Interviewer: A lone tryptophan sits among the alanines and glutamines of a helix on our target, a DUF952 domain-containing protein from Actinomycetes. The binder is a 67-residue miniprotein.

Target sequence: MQIFHLARAADWQAAQASGAYTTSTRTASLAEEGFIHASTAEQLDGTARRFYSDETAPLVVLVLDDAVIEAAGTTVRHEAASDSQSYPHIFGAIDPAWVLDARPARFDGTGALRY

Starting binder: QNYTGTDADEIVFDIKGKNYSFEELVILQQKIVEIAKKKYPEYTDVLVLVRRKAPGVYEVWIWLFKN

Here is the predicted structure of the unmutated complex.
């Protein structure tokens, strides 16, 4: 299943150079959270509007596949959050080679994430 | 396109090339960073994204920052 991670472009560029992406949210690392937050396609707009609407740095949506991640040996779990939805959590660093596409993203005039 | 919330100047264009591997695209991206730093020395930072749009066609995004 495709899952999506909203990243700052700077963090994505750094990960391509280092070989590992370790940011969970714009305020927390993988080490701090224990996992990297992700979204389904249906959840991505809501996550972006709730947590990134004031972001001034360039944003990128990282397109991933949980089957590819699990085949490489990293666990992906869909875990319940306080809003009654289950969100995909990635229990390890993202290998940049797992990223199917890195789409520049921005909020349009209605506040919706375009990518 | 609306660029609400972005503090960087932005350059976007397509290039045609061979079918680059992942590793080759990372190298190309790094080369574009260095070219942009030389061409735009008035900016303090540069970010570059190269993404595949179609076989042999790549979209290049350059973000230029002043601090």

What kind of evidence do we have?

Designer: Every structure and every effect on binding is a computational prediction, with no experimental measurement behind it. Each design is compared with the best design so far, initially the starting binder.

Interviewer: The binder's loop residue Thr6 grazes the target's Thr56 and Pro58. Its Arg51, on the second strand, forms a salt bridge with Asp101 and rests on Pro104, close to the like-charged Arg103. Your verdict on Thr6→Val/Arg51→Tyr: tighter, looser or the same?

Designer: Looser, the prediction says. Val6 meets the target's Pro58, and Tyr51 lies against Asp101, Arg103 and Pro104. These contacts may not repay the lost salt bridge, though either replacement could be responsible.

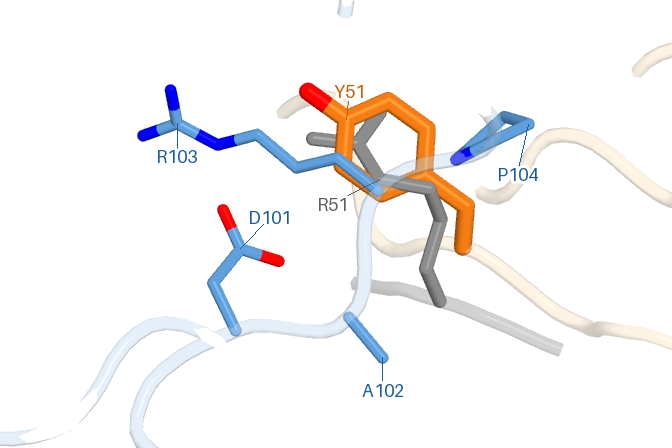
Arg51→Tyr beside the target's Asp101, Arg103 and Pro104, with the old side chain gray, the new one orange and target residues blue. Throughout, dashed lines are the polar contacts of just the one model drawn; the discussion ignores those that don't recur across predictions.

Interviewer: From those same starting contacts, does Thr6→Ser/Arg51→Lys tighten or loosen binding?

Designer: It loosens predicted binding greatly. Ser6 finds no steady partner, Lys51 only skims the target from Asp101 to Pro104, and the binder's Tyr3 leaves Arg106. Keeping a positive charge is apparently not enough to keep the bridge.

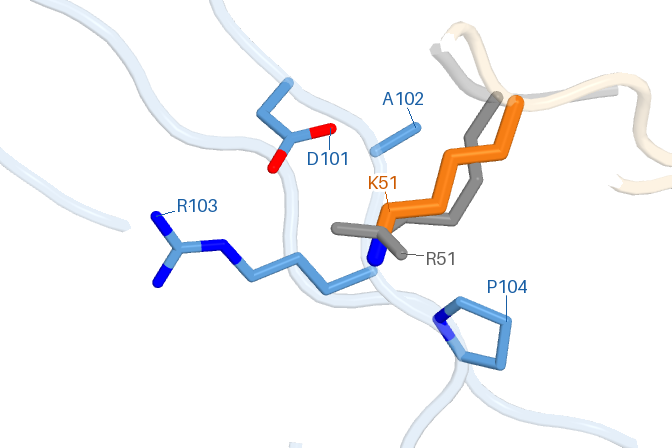
Arg51→Lys near the target's Asp101 through Pro104.

Interviewer: The binder's Glu10, on the first strand, pairs with the target's Arg106, while Leu47, on the second, covers Ala9 and Ala10. How would Glu10→Asn/Leu47→Ala change engagement?

Designer: It is predicted to weaken sharply, and no reliable pose emerges. Removing both a charge and a hydrophobic cover plausibly costs too much, but I can't divide the blame.

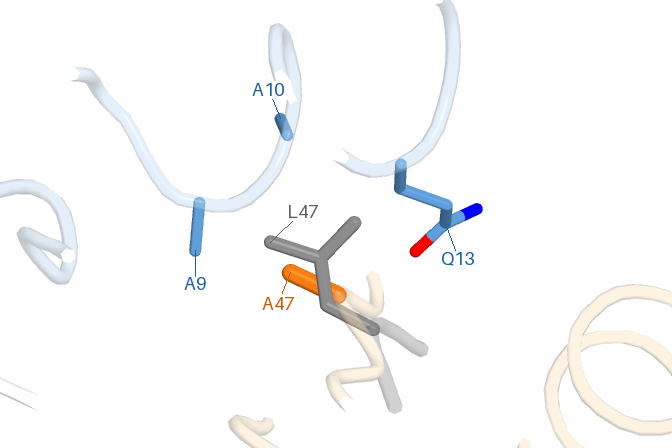
Leu47→Ala with the target's Ala9, Ala10 and Gln13.

Interviewer: Phe22, in the binder's helix, touches the target's Pro96 and Ala97. Trp61, on the third strand, lies on Pro104 and Arg106. Weaker or stronger with Phe22→Met/Trp61→Tyr?

Designer: Stronger in the model, making this the best design so far. Met22 reaches the target's Gln16 and Pro96, and Val26 gains Ala17. Tyr61 keeps only Pro104, while Tyr3 loses Arg106 and Arg51 slips off Pro104. Flexible methionine may let the helix settle closer.

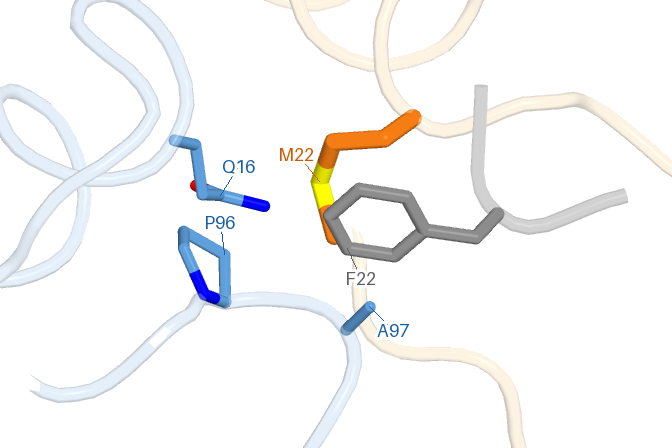
Phe22→Met among the target's Gln16, Pro96 and Ala97.

Interviewer: The binder's loop residue Asp7 hydrogen-bonds to the target's Thr56, and Phe65, on the third strand, rests on Pro58. Would Asp7→Ser/Phe65→Tyr make a poorer binder?

Designer: Yes, a far poorer one by prediction. Tyr65 still meets the target's Pro58, but Ser7 scarcely reaches Thr56, and Val26 loses Ala17. A less secure loop or an unwelcome hydroxyl on the ring could explain it.

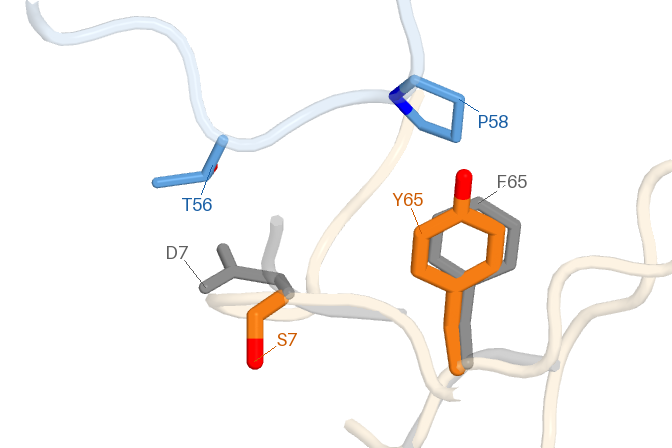
Asp7→Ser/Phe65→Tyr beside the target's Thr56 and Pro58.

Interviewer: Glu10 holds the target's Arg106, and Gln29, in the binder's helix, hydrogen-bonds to Gln16. What is the verdict on Glu10→Ser/Gln29→Asn?

Designer: Looser, as modelled. Asn29 bonds to the target's Gln13 instead, and Leu47 gains Pro58, but Ser10 has no stable contact. Since the hydrogen bond finds a substitute, I suspect the missing salt bridge.

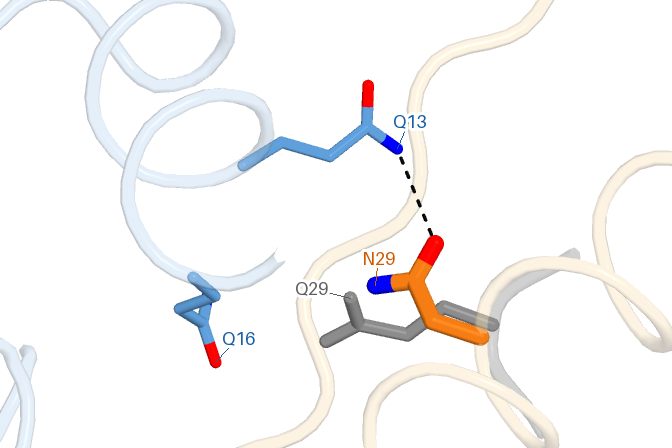
Gln29→Asn with the target's Gln13 and Gln16.

Interviewer: The binder's loop residue Thr4 brushes the target's Arg106 and Phe107, and Leu49, on the second strand, sits against Pro104. Is binding tightened or loosened by Thr4→Ile/Leu49→Glu?

Designer: Much loosened, by the look of the prediction, with no trustworthy pose. Position 49 faces a largely nonpolar patch, where a carboxylate would probably shed water without finding a partner. Ile4 may contribute too.

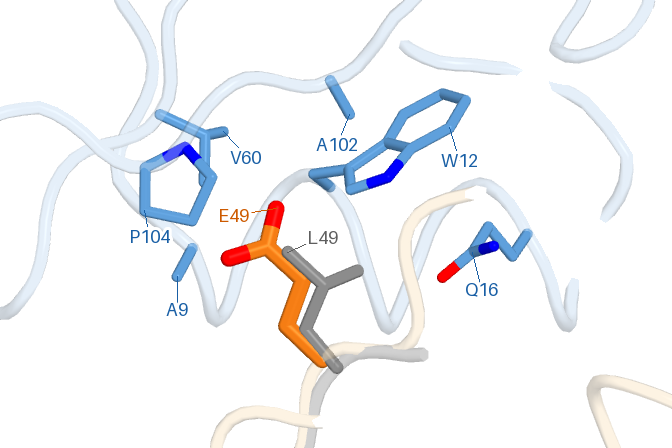
Leu49→Glu, laid onto the earlier design's pose, near the target's Ala9, Trp12, Val60 and Pro104.

Interviewer: Met22 touches the target's Gln16 and Pro96, while Arg51 pairs with Asp101 and leans on Arg103. What does Met22→Glu/Arg51→Leu do to engagement?

Designer: It weakens predicted engagement severely. Leu51 finds the target's Ala102 and Pro104, but Glu22 makes no lasting contact, the binder shifts, and Val26 leaves Ala17. A charge seems ill suited to lying against Pro96, though the bridge to Asp101 disappears as well.

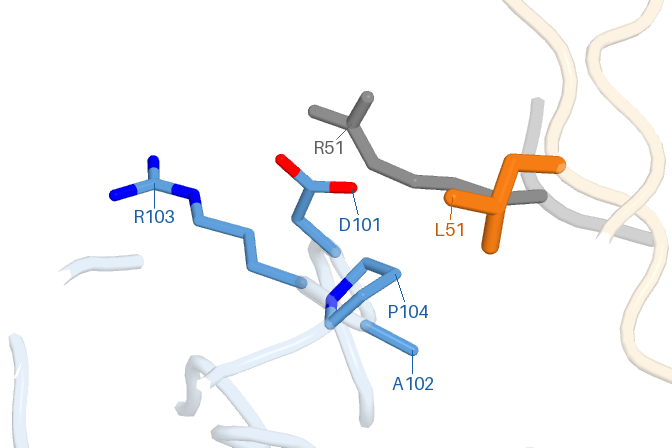
Arg51→Leu alongside the target's Asp101 through Pro104.

Interviewer: The binder's loop residue Tyr3 now has no steady partner, and Tyr61 touches the target's Pro104. Weaker or stronger with Tyr3→Phe/Tyr61→Trp?

Designer: Stronger, computationally, so this becomes the best design so far. Phe3 stays unengaged, but the restored Trp61 spans the target's Pro104 and Arg106, probably thanks to its broader ring. Leu49 also gains Trp12, and Trp63 gains Pro104. The result suggests methionine drove the earlier gain.

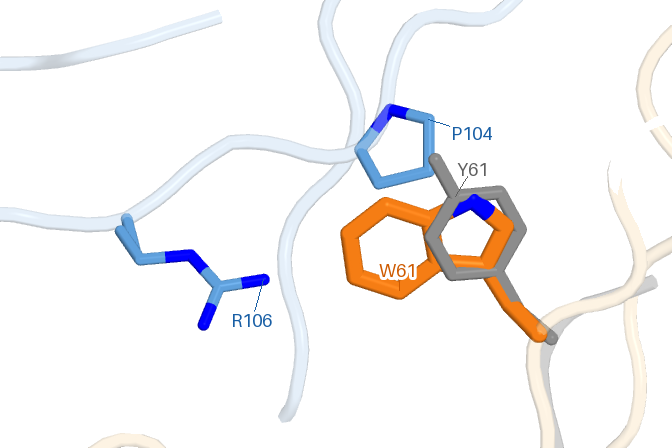
Tyr61→Trp against the target's Pro104 and Arg106.

Interviewer: Thr4 grazes the target's Arg106, and Gln30, in the binder's helix, has no regular contact. Suppose we had Thr4→Ser/Gln30→Glu. A poorer binder?

Designer: No, it is expected to be about as good, and the best design so far stays. Ser4 skims the target's Arg8 and Glu55 through Ala57, while Glu30 stays free. Phe3 reaches Ala10, and the backbones of Gly5 and Thr6 bond to Thr56 as Asp7 lets go. The loop seems to trade comparable contacts.

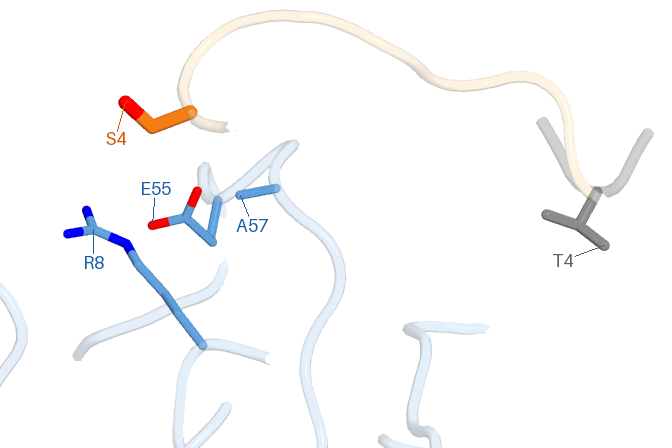
Thr4→Ser, with the old binder laid onto the new pose, near the target's Arg8, Glu55 and Ala57.

Interviewer: Neither Thr6 nor the binder's helix residue Lys39 steadily touches the target. Tighter, looser or the same with Thr6→Lys/Lys39→Glu?

Designer: The predicted binding is looser. Lys6 makes a backbone hydrogen bond to the target's Thr56, Glu39 stays free, and Leu49 gains Ala102 and Pro104. However, Met22 loses Gln16 and Pro96, and Val26 loses Ala17. Nothing in the new residues' contacts explains that retreat.

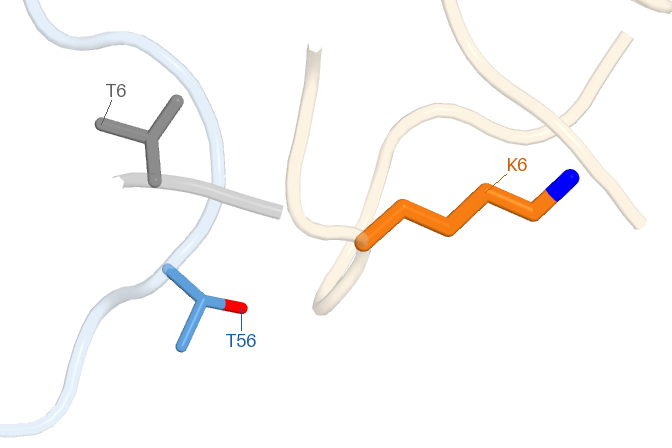
Thr6→Lys, with the old binder laid onto the new pose, beside the target's Thr56.

Interviewer: With Thr4 near the target's Arg106 and Met22 on Gln16 and Pro96, does Thr4→Ser/Met22→Leu tighten or loosen things?

Designer: It loosens them in the model. Ser4 grazes the target's Thr56 and Ala57, and Leu22 reaches only Ala97. Among other shifts, Val26 loses Ala17 and Leu47 loses Gln13. Ser4 was tolerated before, which points to leucine, perhaps too short and branched to follow methionine's path.

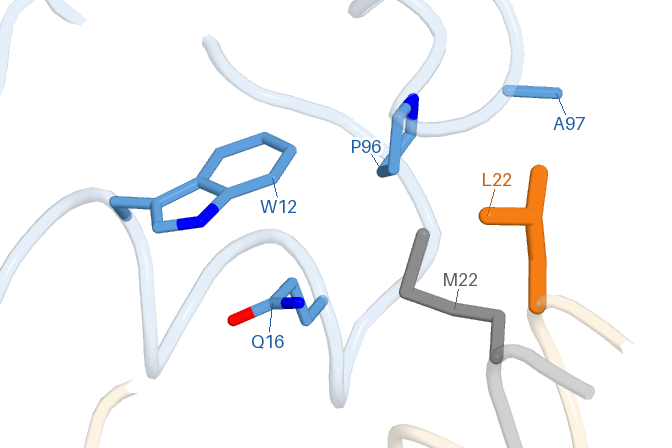
Met22→Leu among the target's Trp12, Gln16, Pro96 and Ala97.

Interviewer: The binder's Glu10 and Arg51 pair with the target's Arg106 and Asp101, respectively. How would Glu10→Asp/Arg51→Tyr affect engagement?

Designer: The model weakens it greatly. Tyr51 lies along the target's Asp101, Arg103 and Pro104, but both salt bridges vanish, and Met22 comes off Gln16 and Pro96. Asp10 has no steady contact, presumably because it carries the same charge with less reach.

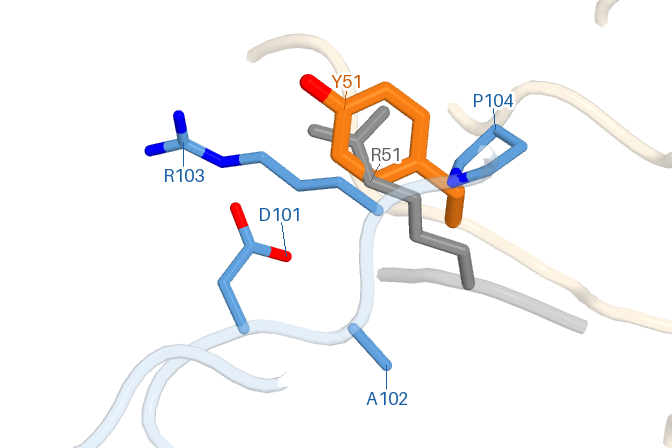
Arg51→Tyr along the target's Asp101, Arg103 and Pro104.

Interviewer: The binder's helix residue Val26 touches the target's Gln16 and Ala17. Trp63, on the third strand, covers Ala9, Pro58 and Pro104. Weaker or stronger with Val26→Thr/Trp63→Asn?

Designer: Predicted to be far weaker. Thr26 keeps only the target's Gln16, and Asn63 hardly reaches Pro58. The pose moves, and Met22 loses its partners. A small amide probably cannot cover the nonpolar surface that tryptophan does, though Thr26 adds polarity too.

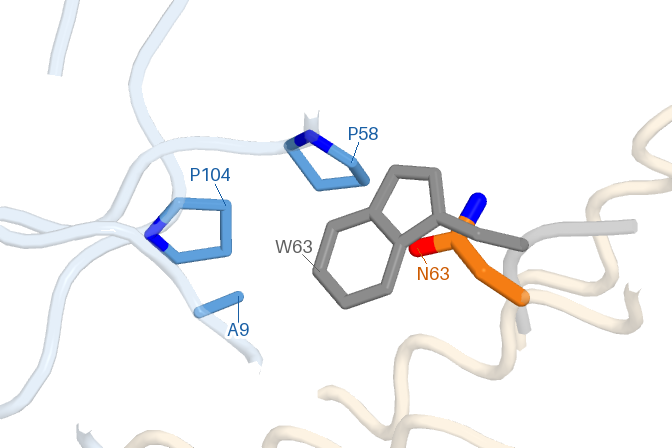
Trp63→Asn amid the target's Ala9, Pro58 and Pro104.

Interviewer: Asp7 rests on the target's Thr56, and Arg51 still pairs with Asp101 beside Arg103. Would Asp7→Pro/Arg51→Leu leave us a poorer binder?

Designer: No, a better one by prediction, and it is now the best design so far. Pro7 meets the target's Pro58, Leu51 meets Pro104, and Phe3 gains Ala10, although Trp63 loses Pro104. Proline may steady the loop, while leucine trades the bridge for nonpolar contact and removes a like-charge encounter. Leu51's earlier setback may therefore owe more to Glu22.

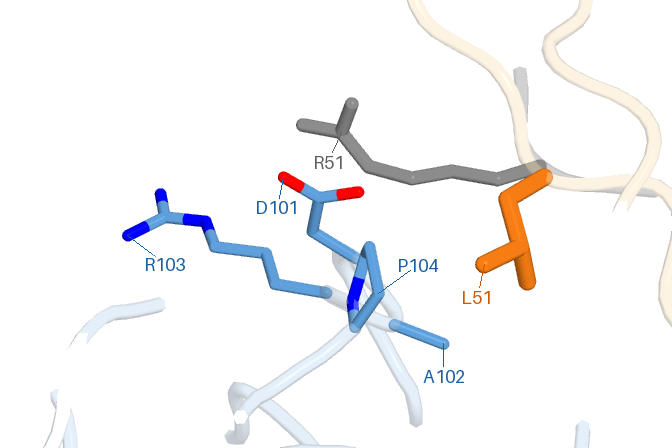
Arg51→Leu next to the target's Asp101 through Pro104.

Interviewer: Glu10 retains the target's Arg106, and Gln29 its bond to Gln16. Your verdict on Glu10→Tyr/Gln29→Thr?

Designer: Far looser in the prediction, without a dependable pose to inspect. Tyrosine cannot form the salt bridge, and threonine may be too short for the hydrogen bond.

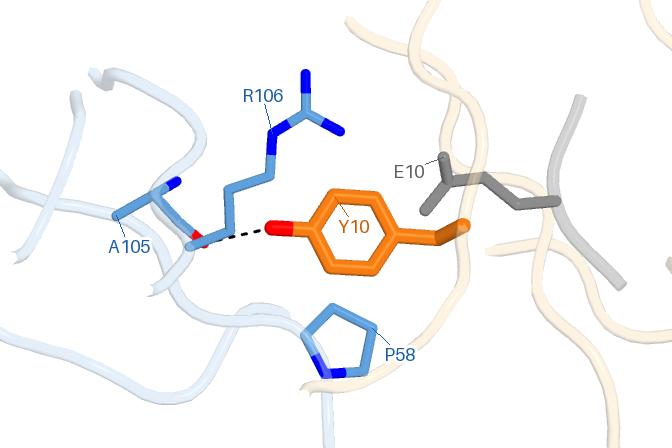
Glu10→Tyr near the target's Pro58, Ala105 and Arg106.

Interviewer: Phe3 touches the target's Ala10, and Leu49 now nestles against Ala9, Trp12 and Gln13. Tightened or loosened with Phe3→Leu/Leu49→Gly?

Designer: Loosened, going by the model. Leu3 keeps the target's Ala10, but Gly49 only brushes Pro104. Met22 moves from Trp12, Gln16 and Pro96 to Asp101, while Leu51 and Arg52 pick up Arg103. Removing the leucine side chain likely leaves a hollow that disturbs its neighbours.

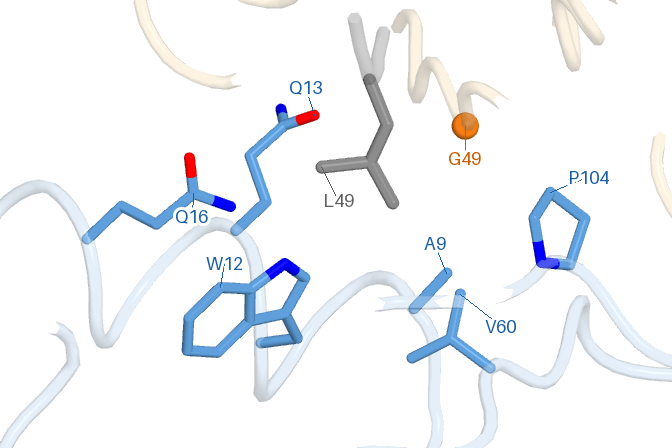
Leu49→Gly among the target's Ala9, Trp12, Gln13 and Pro104.

Interviewer: Which design comes out best overall?

Designer: The one carrying Tyr3→Phe/Asp7→Pro/Phe22→Met/Arg51→Leu, with Trp61 restored. It is predicted to bind far better than the start, with a confidently modelled interface.

Final binder: QNFTGTPADEIVFDIKGKNYSMEELVILQQKIVEIAKKKYPEYTDVLVLVLRKAPGVYEVWIWLFKN

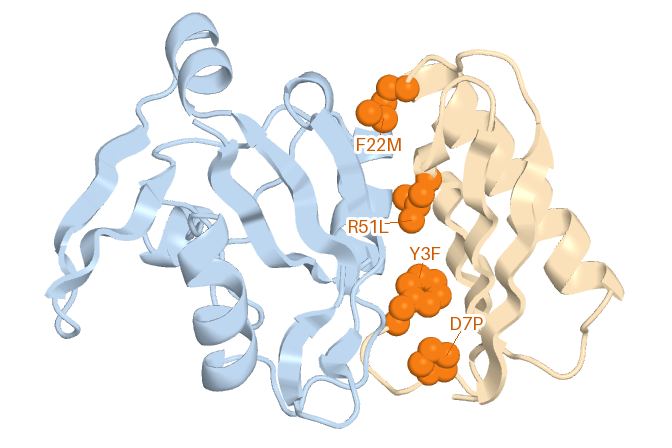
The whole final complex, with the target pale blue, the binder pale orange and side chains that differ from the start as orange spheres.

Interviewer: So what does this target want from a binder?

Designer: The predictions favor a broad nonpolar face with a few well-placed polar links. The binder's Leu47 and Leu49 cover the target's helix around Ala9, Trp12 and Gln13, and the Val48 backbone bonds to Gln13. Flexible Met22 fits against Trp12, Gln16 and Pro96, with Val26 on Ala17. Large rings suit positions 61, 63 and 65, over the target's Pro104, Arg106, Ala9 and Pro58. Pro7 and Leu51, favored as a pair, also rest on target prolines.

Among polar links, the predictions favor Glu10 reaching the target's Arg106 and Gln29 reaching Gln16. Every design replacing Glu10 fares worse, whereas the bridge to Asp101 can be traded away. They disfavor charges at binder positions 22 and 49, smaller side chains at 47, 49 and 63, and tyrosine or lysine at 51. Because replacements come in pairs, each individual preference remains an inference.